The target is a Veg family protein from a Lachnospiraceae bacterium: MRQPANMCRIYNLILNNIGKRVTVRENRGRNRYDTSEGIITEMHPYVFCVKVEGDFPETSKEVSYSYTDVLIKDVELRF

The starting binder is a nanobody: DVQLQESGGGLVQAGGSLRLSCAASGSIEDLKAIGWWRQAPGKEREFVARITNDDDEALADSVKGRFTISIDSAENTLALQMNRLKPEDTAVYYCFAIKLSSYWGQGTQVTVSS

Folding the sequences together gives this model.
């Protein structure tokens, strides 16, 4: 399978998990990773949106991630 | 762009039923997904249900067995049949759709009295 097929798989994975909880692990460089919990809320042509939980429910915020960052594993999703 | 208009909200007693509809400006068959979210006072938006273009249905655990989501292709509308309603179901219900981007309706109020 080529690069476009892998992107289709990532897009469809996220589409089928709209509204579900997701664990997001972000590579911050130099062996540092941030892990967040959230709900997938929106999709756009190149990015999808996650309502990421803050330390308190009222501090939740929308964060956008690119499908490309998922492809190269700079962003990892666990359902 | 996709325009979405909800209807069917209102006041209903606990244990009752209500049917919401969402009209879309383009063909629902061209959408990748269409569904419902809700927002209760003082709370964040909560996923309710959606159907994808592969006819995959998902409903939130809190509404499974009580709510049914469906598409009427002839009328080009999305419906949410809500049965055995509880006061906790009180919220503004938003239609949402995915085509190239995500699109939201203006919302319809559902109030369930005890």
């Amino acid at each position: 399978m080529r690069q476009p097929a892998n992107m289709c798989r990532i897009y469809n994975l996220i589409l089928n998990n709209i509204g579900k909880r997701v664990t997001v692990r972000e590579n911050r460089g130099r062996n540092r990773y941030d892990t967040s919990e959230g709900i997938i809320t929106e999709m756009h042509p190149y990015v999808f949106c996650v309502k990421v939980e803050g330390d308190f429910p009222e501090t939740s915020k929308e964060v956008s991630y690119s499908y490309t960052d998922v492809l190269i594993k700079d962003v990892e999703l666990r359902f | 762009d996709v325009q979405l208009q909800e209807s069917g909200g209102g006041l209903v007693q606990a244990g009752g039923s209500l049917r919401l509809s969402c009209a879309a400006s383009g063909s629902i068959e061209d959408l990748k997904a269409i569904g419902w979210w809700r927002q209760a006072p003082g709370k964040e938006r909560e996923f309710v249900a959606r159907i994808t273009n592969d006819d995959d249905e998902a409903l939130a655990d809190s509404v499974k067995g009580r709510f049914t989501i469906s598409i009427d292709s002839a009328e080009n509308t999305l419906a949410l049949q809500m049965n055995r309603l509880k006061p906790e179901d009180t919220a503004v219900y938003y239609c949402f759709a995915i085509k190239l981007s995500s699109y939201w309706g203006q919302g319809t109020q559902v109030t369930v009295s005890s």

Numbering is sequential along each chain, not an antibody scheme. The target site joins helical Y11, L15 and N16, loop residues I18 and G19, and a strand from I39 to M43 that leads into H44 and P45. The binder's CDR loops meet the helix and the strand's end, while its framework W37, F47 and W104 lie against target G19, I39, T41 and E42. All structures and binding outcomes here are predictions, with no measurements behind them.

Each step makes replacements in the binder, starting from the best design so far, called the reference.

Q: Binder R50 hydrogen-bonds to the backbone of target N16, and S102 rests against target E42 while bonding to the M43 backbone. Do R50F and S102R make a better binder?

A: No, a far worse one is predicted, with no reliable placement on the target. Phenylalanine cannot make arginine's hydrogen bond, and a long side chain at 102 may crowd the strand. Either could be responsible.

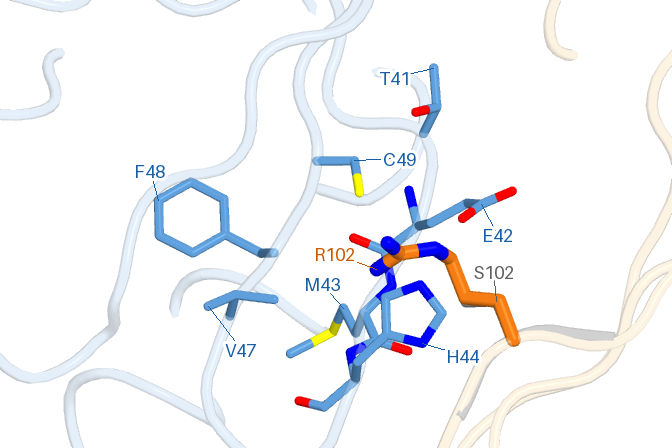
S102R overlaid on the reference pose near target E42, M43 and H44, with the old side chain gray, the new one orange and target residues blue. In every panel, a dashed line is a polar contact in that particular model; the discussion ignores those that don't recur across predictions.

Q: Binder I98 sits against target I18 and M43, and S101 hydrogen-bonds to target H44. Do I98L and S101G strengthen or weaken the complex?

A: They greatly weaken the modelled complex, leaving its arrangement uncertain. Leucine branches differently and may fit this hydrophobic patch poorly, while glycine removes a hydroxyl and may loosen CDR3.

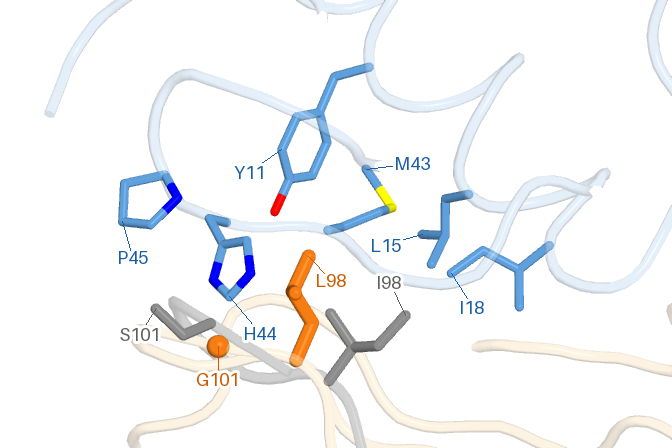
I98L and S101G near target I18, M43 and H44.

Q: Binder L100, in CDR3, only grazes target M43, H44 and P45. Does L100Y compromise binding relative to the reference?

A: Yes, predicted binding is worse. Tyrosine skims the same residues, so its ring seems to add little. Binder R45 gains a salt bridge to target E42 and I98 reaches target L15, so the contacts do not explain the loss.

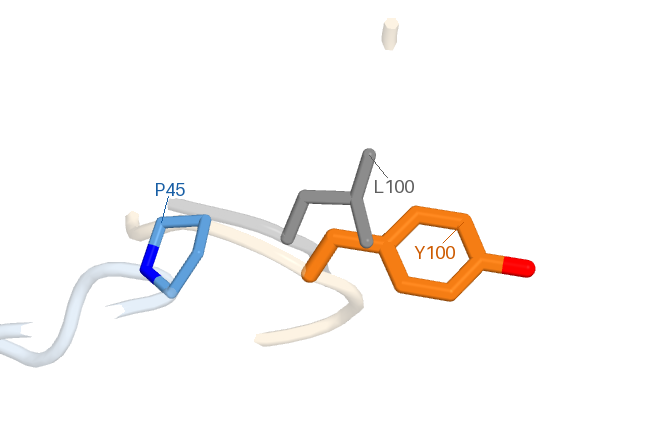
L100Y beside target P45.

Q: Binder L100 lies at the rim, and S102 bonds to target M43. Could you kindly tell me whether L100G with S102R improves affinity?

A: No, predicted affinity drops sharply, and no dependable pose emerges. Arginine at 102 is again a suspect, though glycine could also make the loop too flexible.

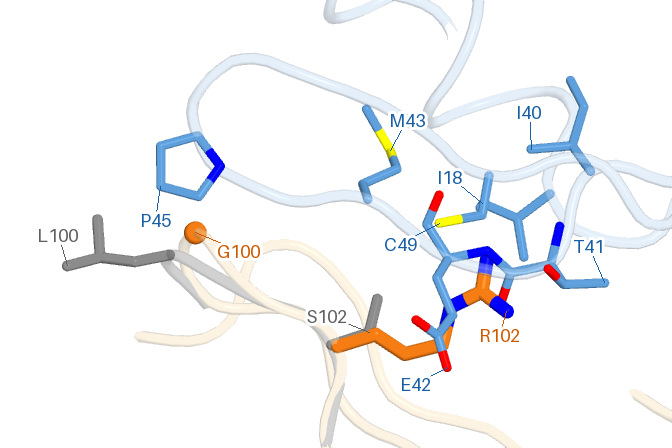
S102R and L100G overlaid on the reference pose near target E42, M43 and P45.

Q: Binder D56 brushes target N16, L100 brushes the strand's end, and S102 holds target M43. D56E, L100F and S102K: good idea or bad idea for binding?

A: Bad idea; computed binding falls steeply, without a settled pose. Lysine could in principle pair with target E42, but there may be little room where the two backbones meet. Its effect is not isolated.

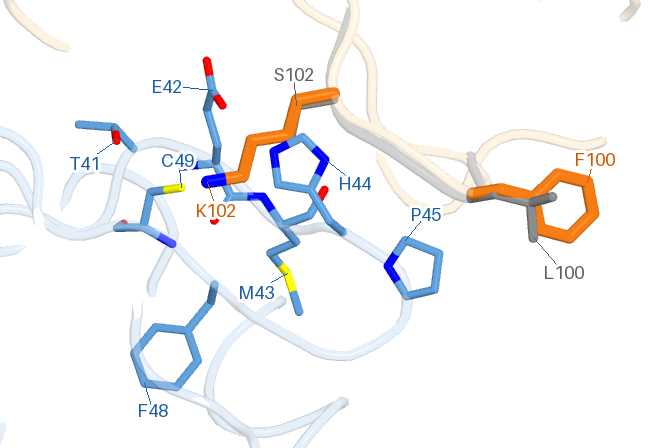
S102K and L100F overlaid on the reference pose near target E42, M43 and P45.

Q: Binder T52, in CDR2, hardly reaches target L15 and N16. Would you please tell me whether T52I loses or gains affinity?

A: It gains predicted affinity and becomes the reference. Isoleucine nestles against both residues, and binder E44 gains a salt bridge to target K51. A larger, nonpolar side chain probably covers the helix's leucine better than threonine does.

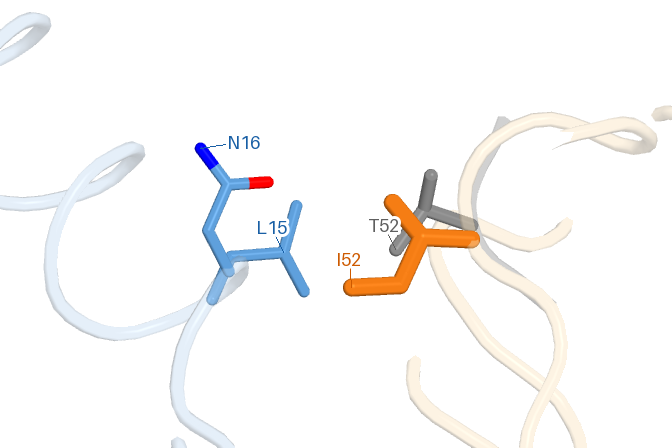
T52I beside target L15 and N16.

Q: Binder I52 now covers target L15 and N16, D56 grazes that N16, and I98 meets target I18 and M43. Do I52D, D56S and I98M make a better binder?

A: No, the prediction is far worse and the placement unreliable. Aspartate puts charge beside a leucine, and flexible methionine may fill isoleucine's space less firmly.

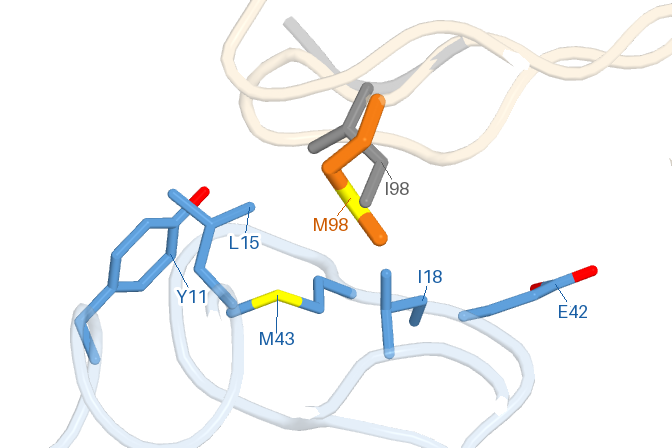
I98M overlaid on the reference pose near target L15, I18 and M43.

Q: Binder K32, in CDR1, leans on target Y11, and F96 lightly touches target I18 and T41. Do K32G and F96L strengthen or weaken the complex?

A: They weaken it greatly in the model, which finds no clear pose. Both remove bulk, plausibly uncovering target Y11 and leaving a gap at the base of CDR3.

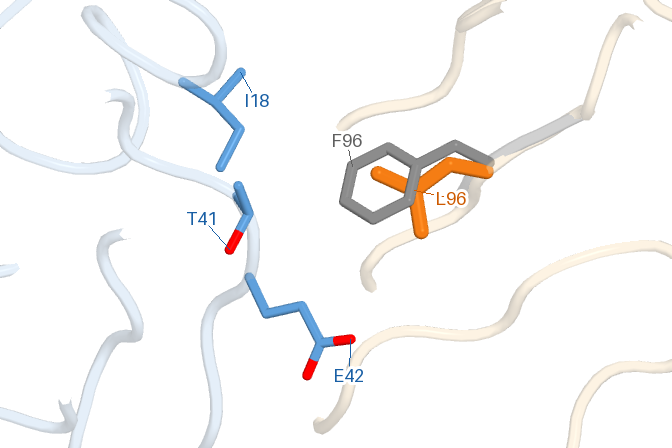
F96L overlaid on the reference pose near target I18, T41 and E42.

Q: Binder I52 contacts target L15 and N16, and S101 bonds to target H44. Do I52V and S101K compromise binding?

A: Yes, predicted binding suffers badly, although binder I98 picks up target L15. Valine keeps target L15 but loses N16, and lysine merely skims M43, H44 and P45, without the hydrogen bond. One side chain may be too short and the other too long.

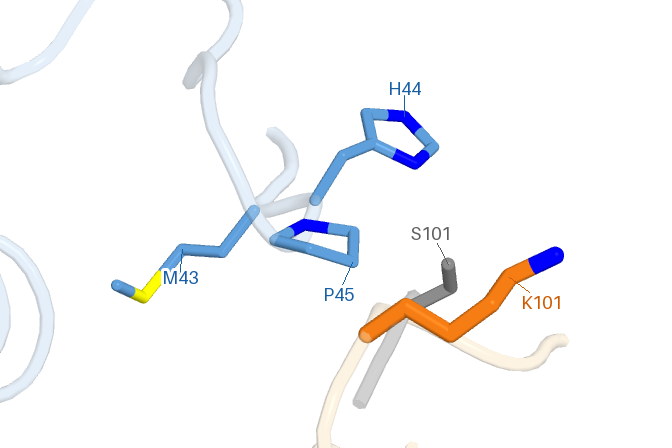
S101K near target M43, H44 and P45.

Q: Binder I52 meets the helix, I98 meets target I18 and M43, and S101 meets target H44. Might I ask whether I52N, I98Y and S101M improve affinity?

A: No, expected affinity drops a long way, and the pose is unresolved. Tyrosine may overfill the patch, while the other replacements sacrifice nonpolar surface and a hydroxyl.

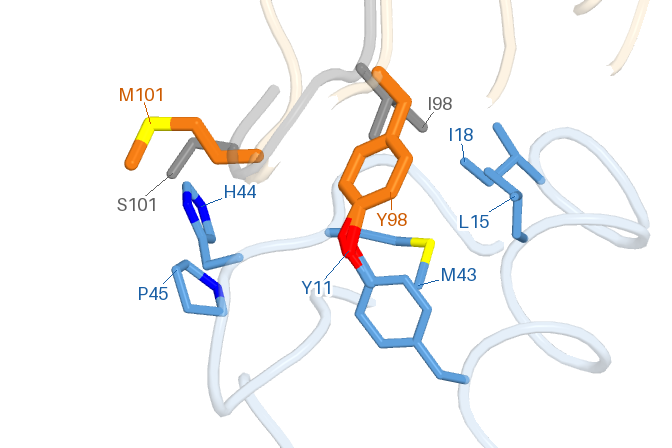
I98Y and S101M overlaid on the reference pose near target I18, M43 and H44.

Q: Binder F96 grazes target I18 and T41, I98 contacts target I18 and M43, and S102 lies along target E42 and M43. F96L, I98L and S102T: good idea or bad idea?

A: Bad idea; modelled binding drops heavily. L96 presses on target I18 and T102 keeps the bonds to M43, but L98 retains only a faint touch on M43. The binder shifts, moving its W37 toward target L15 and I18 and taking K32 off target Y11. Shape seems to matter even when chemistry is conserved.

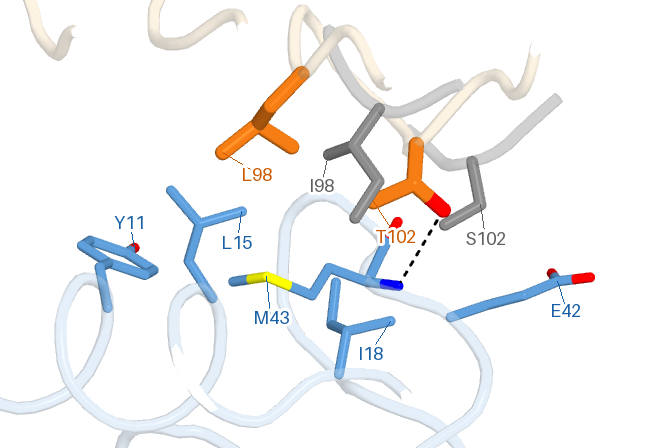
S102T and I98L near target I18, E42 and M43.

Q: Binder D54 has no lasting target contact, and L100 skims target Y11, M43, H44 and P45. Could you please say whether D54T with L100A loses or gains affinity?

A: It gains predicted affinity, and both replacements join the reference. T54 stays clear of the target and A100 only brushes it, so contacts offer no clear explanation. Shedding unused bulk or a negative charge may help.

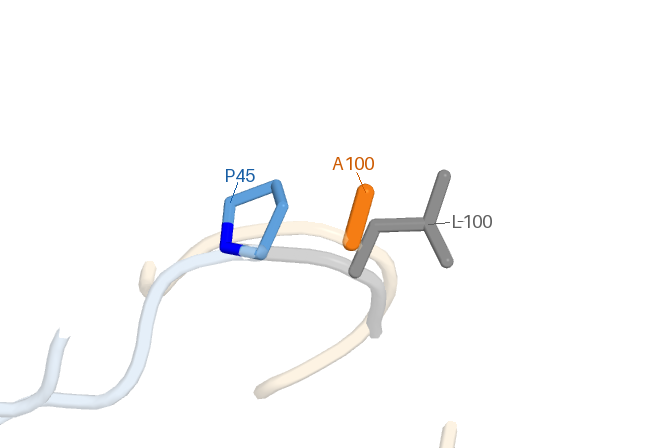
L100A beside target P45.

Q: Binder I52 rests on target L15 and N16, I98 rests on target I18 and M43, and K99 grazes target Y11. Do I52Y, I98N and K99I make a better binder?

A: No, a much worse one is predicted, with no trustworthy pose. Polar asparagine against a hydrophobic patch is a likely cost, though the other replacements may contribute.

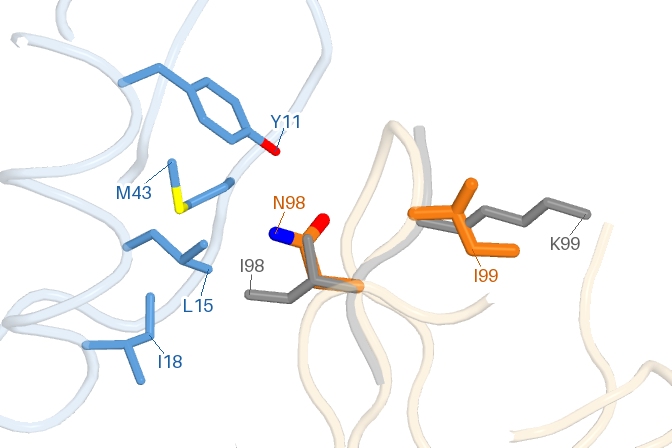
I98N and K99I overlaid on the reference pose near target Y11, L15, I18 and M43.

Q: In this reference, binder R50 only brushes target N16 and I18, while S102 still bonds to target M43. Do R50N and S102V strengthen or weaken the complex?

A: They severely weaken the computed complex, whose geometry becomes uncertain. Asparagine lacks arginine's reach, and valine lacks serine's hydroxyl, so both may forfeit access to the target backbone.

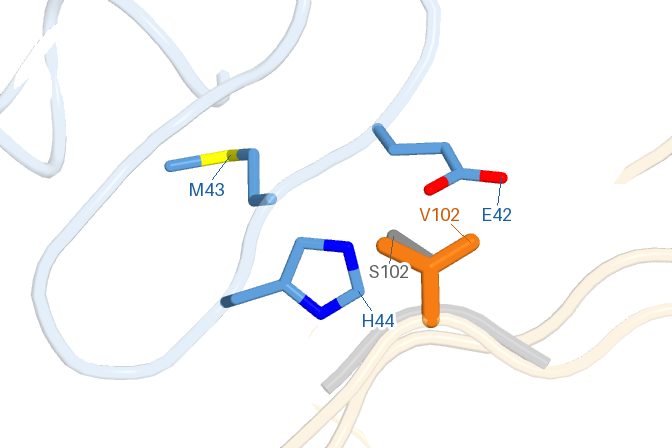
S102V overlaid on the reference pose near target E42, M43 and H44.

Q: Binder K32 lies against target Y11 and L15, while D55 and A58 in CDR2 make no steady contact. Do K32Q, D55G and A58L compromise binding?

A: No, predicted binding improves, and all three enter the reference. Q32 keeps the packing and adds a hydrogen bond to target Y11, L58 reaches target G19, and G55 remains out of contact. Binder R50 gains a bond to the target I18 backbone, though I52 leaves target L15 and S101 loses its bond to target H44. The new contacts at 32 and 58 plausibly help, but neither is tested alone.

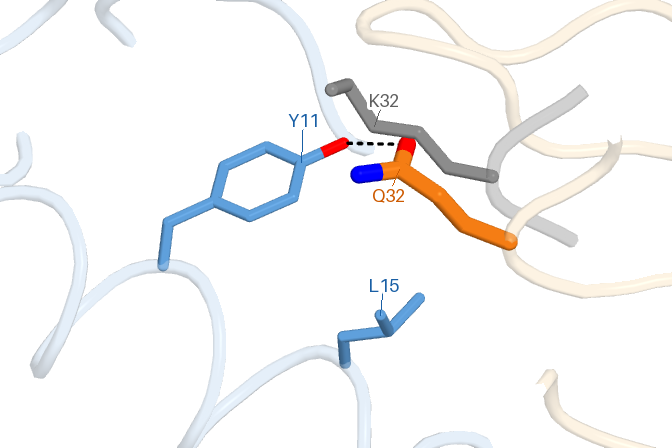
K32Q beside target Y11 and L15.

Q: Binder R50 bonds to the backbone of target N16 and I18, and the A100 backbone bonds to target Y11. I'd be grateful to know: does R50K with A100E lose or gain affinity?

A: It loses predicted affinity. K50 bonds to the backbone of target L15, N16 and I18, but E100 only grazes the rim, and target Y11 loses its bonds to binder positions 32 and 100. Those losses may outweigh what lysine adds.

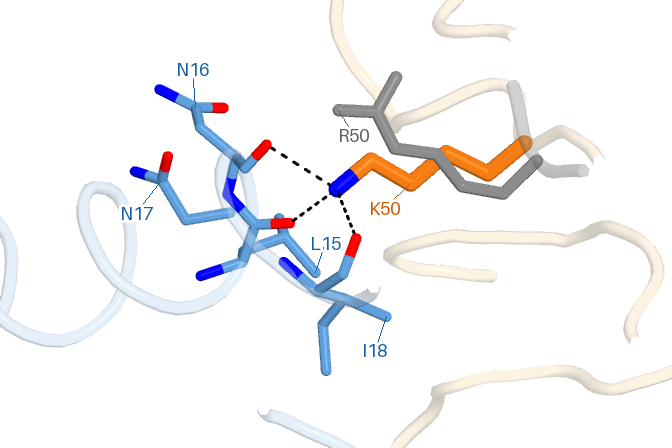
R50K near target L15, N16, N17 and I18.

The best design carries K32Q, T52I, D54T, D55G, A58L and L100A, and is predicted to bind far better than the start: DVQLQESGGGLVQAGGSLRLSCAASGSIEDLQAIGWWRQAPGKEREFVARIINTGDELLADSVKGRFTISIDSAENTLALQMNRLKPEDTAVYYCFAIKASSYWGQGTQVTVSS

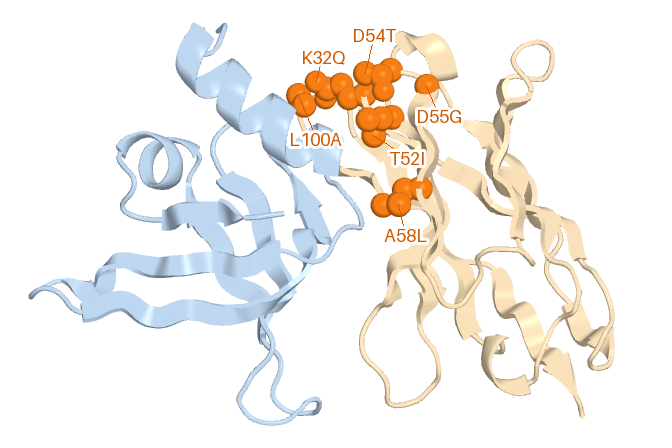
The final complex, with the target pale blue, the binder pale orange and changed side chains as orange spheres.

The predictions favor a binder that covers the target's hydrophobic L15, I18 and M43 and hydrogen-bonds to the nearby backbone. In CDR3, that means F96 and I98 on the patch, a small serine at 102 against target M43, and alanine at 100. Along the helix and following loop, they favor glutamine at 32, arginine at 50, and nonpolar isoleucine at 52 and leucine at 58. Of the gains, only T52I is shown on its own. Binder framework W37, F47 and W104 cover the strand, with E44 and R45 beside target K51, though none is varied.

The predictions disfavor designs that enlarge 102, put bulk or charge at 100, or replace R50, F96, I98 or S101, even with similar residues. Most of these warnings come from combined replacements, so they apply more firmly to the combinations than to any single position.